# Interface mutations in a minibinder against a DUF559 domain-containing protein

The binder covers a surface of helices and strands on a bacterial DUF559 domain-containing protein, where hydrophobic side chains lie among charged ones, many of them acidic.

Target sequence: MIIHYNNNLKHLSSQLRNDSTQSEIRLWKYLKSKQTGVRFIRQKPIGNYIVDFYCKELRLAIELDGLSHQYEETMKKDEEKEAYLNEMGIEVLRFEDKEVLGDIDNVMAVLLDYIERRVV

Starting minibinder, 77 residues: QPLTRAELFRRILEEYVRMVVEEGKSVTKAYRILRIKYGPAAFNVYMAWHRNRGEPERLARKRKPGEIVEHLVAAAQ

Folding the sequences together gives this model.
């Protein structure tokens, strides 16, 4: 079977997946090495879920949402994940991929204010 | 006359809702603007919005701005 006629769908899917990967890479540049004053871990397994970033000291998970987050089915899955994390005493901060990629300083303003409030 | 804490919260929240709902700004851009204008008090407004997201956040896109403000004022006490 020739796969040539699925190229447009592959490109769109790859582009969406690439944006999610790039946002994680970009945010990690700001979180790594305790730059915020607290230690984050990437891709932390918690129960049956994996969170994008986790800080044990603050019991804080950070989740990055792509465009698929706006679909009702994906929103329900994310809400179930967050409810589980909240039950475990973990708060979730959620940011959109486009904000991380295009407006990282705005994302960091929220995050640094959160950390300052919790560490004091 | 300086604003009370409750009056300041409502003032910031009204601006936040206008920026996000009516003007289409991202939630973090709206926060950054209000953080500059109002200082640390803007954080409480951001967290009230953030903690009420999900089903309420999805339904808030269909509510009038004033209804969103009253809901979050009540939730924040």

All structures and effects on binding described here are computed rather than measured. Each trial makes one mutation in the template, the best design so far, and is judged against it.

## Contacts around the target's C-terminal helix

Assuming the binder acquires F43V, the complex is predicted to be far less stable. F43, in binder helix 3, rests against target D113, Y114 and R117. The variant cannot be placed reliably on the target, but valine is probably too short to cover the surface that the ring spans.

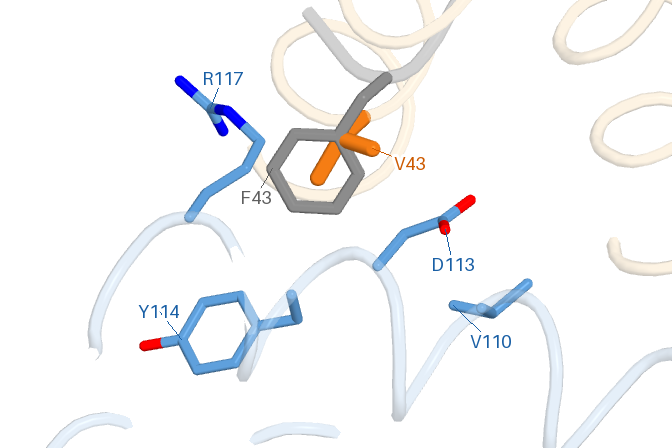
F43V is shown with the old side chain in gray, the new one in orange, and target V110, D113, Y114 and R117 in blue. Throughout, dashed lines are the polar contacts of just the one model drawn; the text counts only contacts that most of the models share.

If T28S is engineered into the binder, the target is expected to find it a looser partner. T28, in binder helix 2, nestles among target F95, E99, N106, V107 and V110 and hydrogen-bonds to E99 through both backbone and side chain. The variant's binding geometry is uncertain. Serine keeps the hydroxyl, which suggests that threonine's methyl group supplies useful packing.

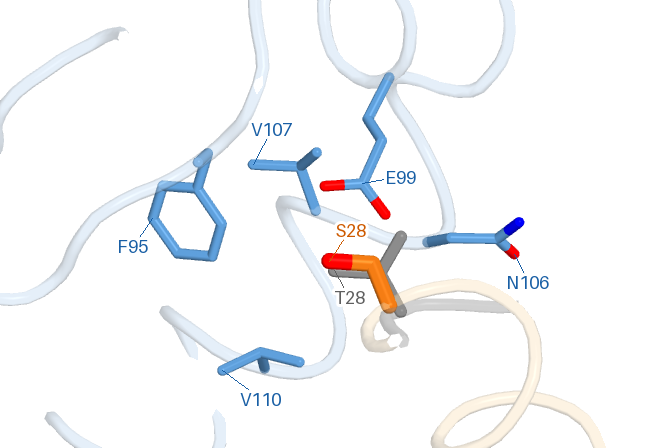
T28S is overlaid on the template's pose, with target F95, E99, N106, V107 and V110.

The N44D variant is predicted to be a far stronger binder than the template. In binder helix 3, a hydrogen bond to target R117 becomes a salt bridge. Aspartate is about the size of asparagine, so it likely adds charge attraction without needing more room. This variant becomes the template.

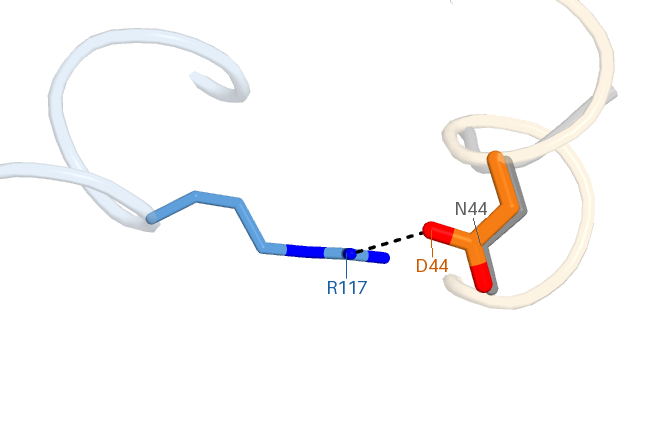
N44D is shown with target R117.

T28I should come out far behind the new template. Isoleucine removes the binder hydroxyl that bonds to target E99 and adds bulk to a closely surrounded site. Either change could be responsible, and no dependable bound structure is available to separate them.

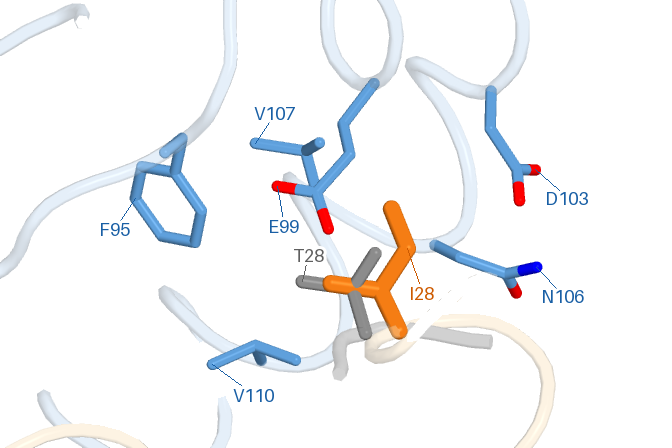
T28I is shown with target F95, E99, D103, N106, V107 and V110.

With D44P in the binder, the modelled complex is much less stable. Proline cannot keep the salt bridge to target R117 and, lacking a backbone amide hydrogen, may also disturb binder helix 3. How the variant would sit on the target is unresolved.

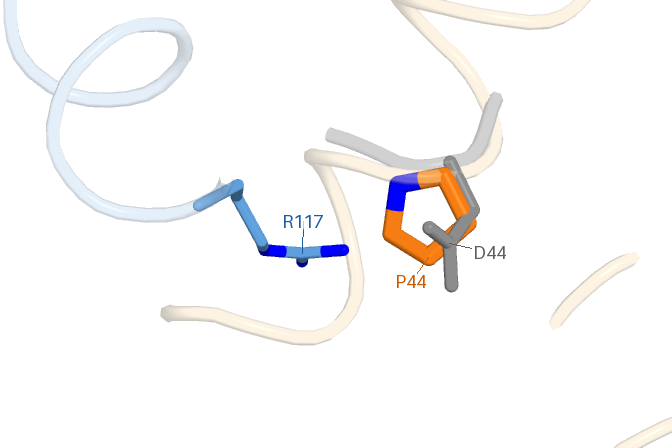
D44P is overlaid on the template's pose, with target R117.

Introducing Y31E is predicted to give the target a far looser partner. Y31, in binder helix 2, lies against target V110 and hydrogen-bonds to D113. No reliable arrangement emerges for the variant, but glutamate presumably sacrifices the ring's packing and brings a negative charge close to D113.

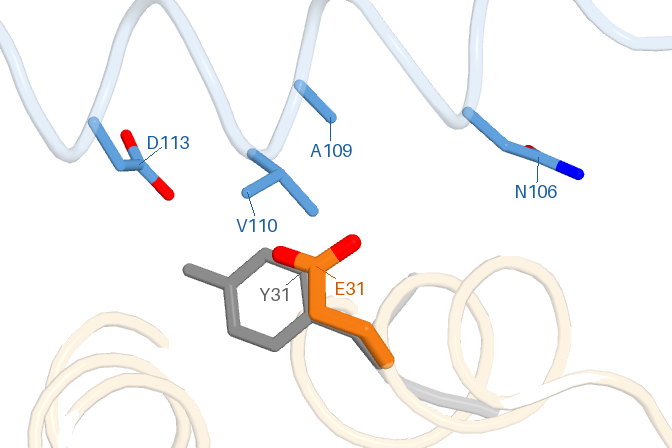
Y31E is overlaid on the template's pose, with target N106, A109, V110 and D113.

Built from the same template, the F43A variant is computed to be much the weaker binder. Its placement is uncertain, and alanine offers little to replace the ring against target D113, Y114 and R117. Together with the valine result, this points to a need for a large side chain.

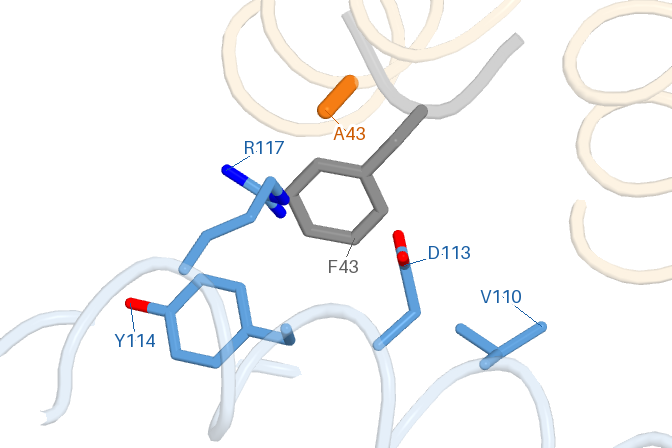
F43A is shown with target V110, D113, Y114 and R117.

## The E99 region and the target's strands

S26P should finish ahead of the template. In the binder loop before helix 2, serine touches target E99 and hydrogen-bonds to it, whereas proline keeps only the packing. The contacts do not explain the gain, though proline may stiffen the loop in a suitable shape. The mutation is carried forward.

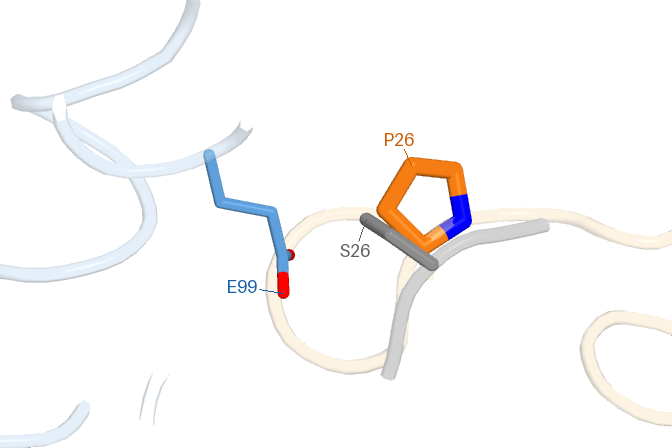
S26P is shown with target E99.

If the binder takes on H50Q, the complex is expected to be about as stable as before. H50, in binder helix 3, packs against target L93 and R94 and hydrogen-bonds to the strand backbone at V92 and R94. Glutamine retains the L93 contact and the bond to R94, apparently enough to substitute. The template keeps histidine.

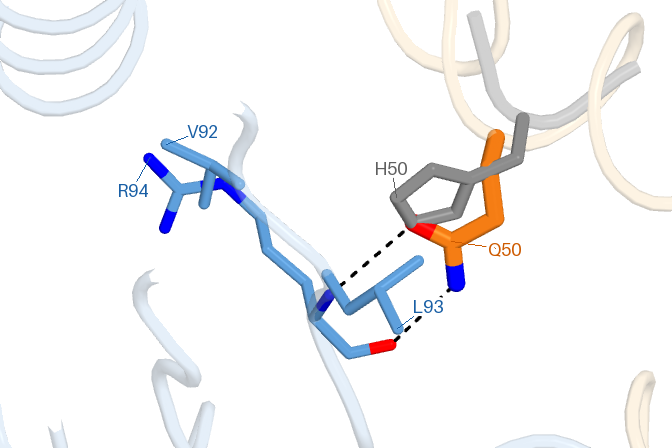
H50Q is shown with target V92, L93 and R94.

With H50F engineered in, the target is predicted to find the binder a much looser partner. The variant has no trustworthy bound geometry. Unlike histidine and glutamine, phenylalanine cannot hydrogen-bond through its side chain, so it may leave the target's strand backbone covered but unsatisfied.

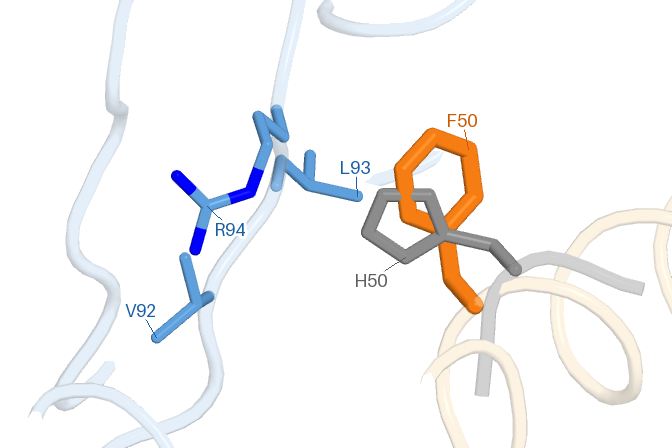
H50F is shown with target V92, L93 and R94.

The V27K variant is modelled as a stronger binder than the template. V27, in binder helix 2, only grazes target E99, while K27 hydrogen-bonds to it through the binder backbone. Elsewhere, binder R61 gains a salt bridge to target E72. Lysine may suit the acidic surroundings, but neither new contact uses its side chain, so the benefit could be indirect. V27K joins the template.

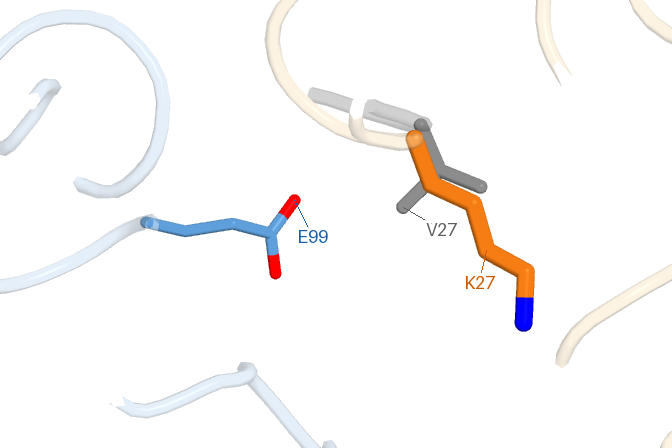
V27K is shown with target E99.

## The helix bearing E79 and the neighbouring strand

G54R should come out roughly level with the template. In binder helix 3, glycine makes little contact with target E79, and arginine forms a salt bridge to it. However, the bridge from binder R61 to target E72 disappears, which may cancel the benefit. The mutation is not retained.

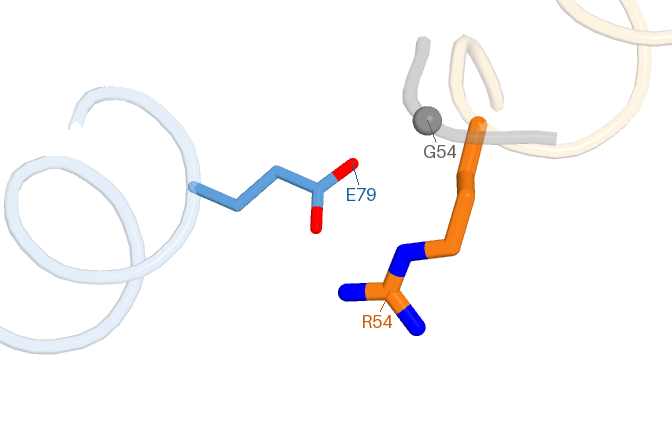
G54R is shown with target E79.

Assuming the current template acquires H50Q, the complex is predicted to be more stable. In this background, binder H50 touches target L93 and R94 but no longer hydrogen-bonds to the strand. Glutamine restores a bond to the R94 backbone and still contacts L93, while binder R58 replaces R61 against target M75.

The template differs from that of the earlier H50Q trial only by V27K, so a mutation's value can depend on a change elsewhere. Here glutamine probably gains because histidine is contributing less. H50Q is carried forward.

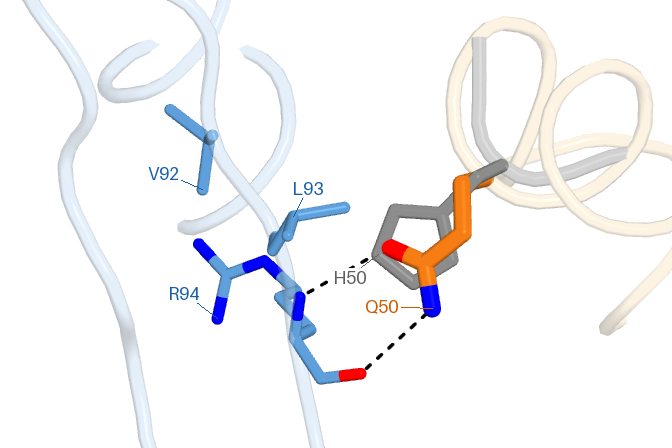
H50Q in the template carrying K27 is shown with target V92, L93 and R94.

## The pocket between F95 and V110

Engineering T28R into the binder is expected to make it a far looser partner. Arginine is long and charged, and probably cannot fit where threonine sits among target F95, V107 and V110, even with acidic E99 nearby. The prediction does not settle on a bound position.

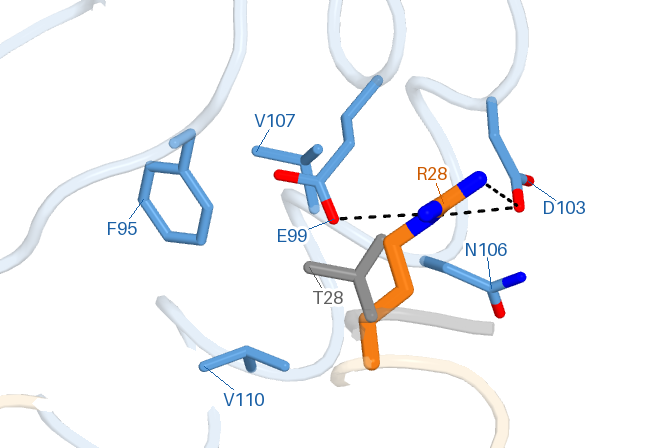
T28R is shown with target F95, E99, D103, N106, V107 and V110.

The T28I variant, rebuilt from the current template, is predicted to be the weaker binder. Isoleucine keeps threonine's packing partners and its backbone bond to target E99, and also reaches target D103. The side-chain hydrogen bond to E99 is lost, as are the contacts that binder P26 and K27 make with that residue. Extra packing apparently does not repay the disruption around E99.

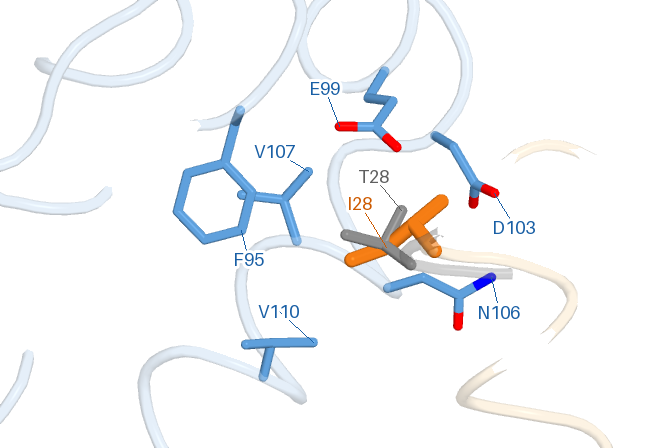
T28I in the current template is shown with target F95, E99, D103, N106, V107 and V110.

## The rim near Q70 and N106

R61K should finish about even with the template. R61, in binder helix 3, hydrogen-bonds to the backbone of target Q70 and forms a salt bridge with E72. Lysine keeps the hydrogen bond and trades the bridge for packing against Q70, seemingly a fair exchange. The template retains arginine.

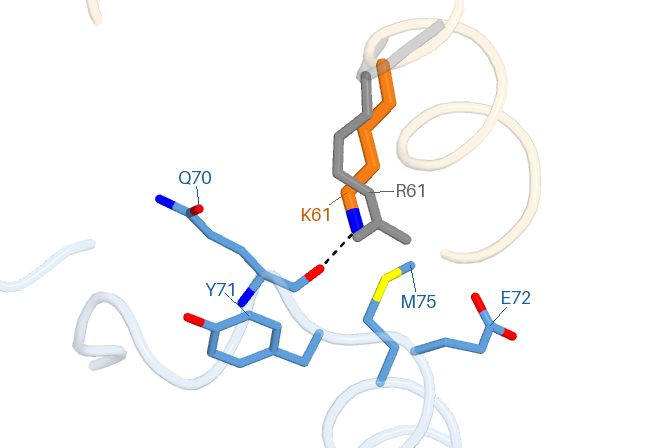
R61K is shown with target Q70, Y71, E72 and M75.

With K29E in the binder, the computed complex is about as stable as before. Either residue at this helix 2 position only brushes target N106, which may explain why charge reversal is tolerated. Binder R51 gains packing against target E91 without an evident benefit, and the template is unchanged.

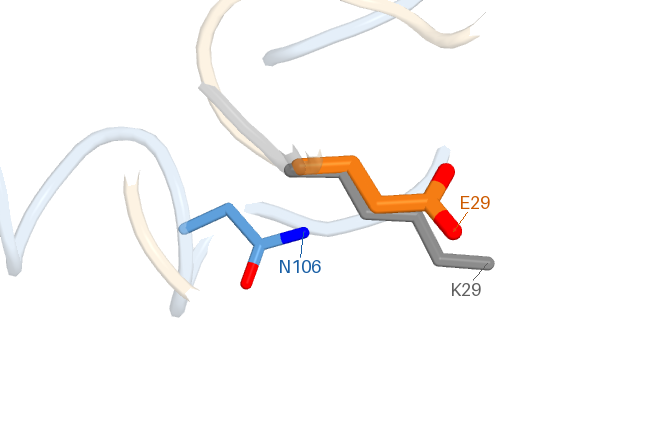
K29E is shown with target N106.

## The whole interface

The best design carries S26P+V27K+N44D+H50Q. It is predicted to bind far better than the starting design, and its interface is modelled with confidence.

Final sequence: QPLTRAELFRRILEEYVRMVVEEGKPKTKAYRILRIKYGPAAFDVYMAWQRNRGEPERLARKRKPGEIVEHLVAAAQ

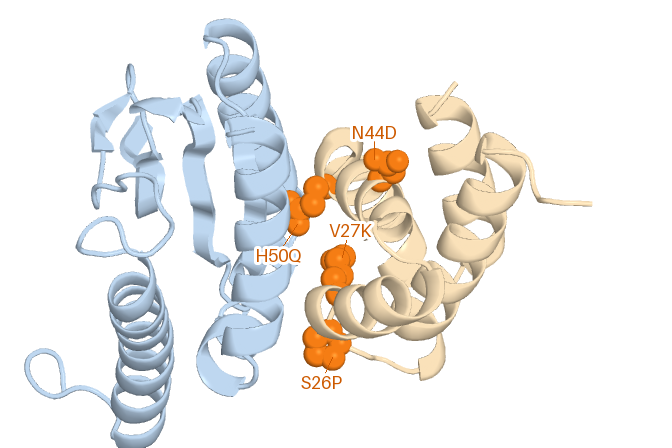
The final complex is shown with the target in pale blue, the binder in pale orange, and the side chains changed by S26P+V27K+N44D+H50Q as orange spheres.

Along the target's C-terminal helix, the predictions favor aromatic binder residues at 31 and 43 and an aspartate at 44 to pair with target R117. Around target E99, they favor threonine at binder position 28, which combines compact packing with a hydroxyl, preceded by proline and lysine. Binder position 50 calls for a side chain that can hydrogen-bond to the target's strand backbone, with glutamine preferred once K27 is present.

Binder positions 29, 54 and 61 tolerate the mutations tried, and a new salt bridge need not help when another is lost. The predictions favor designs that avoid shrinking F43, replacing T28 with a smaller or bulkier residue, or placing glutamate at 31, proline at 44 or phenylalanine at 50.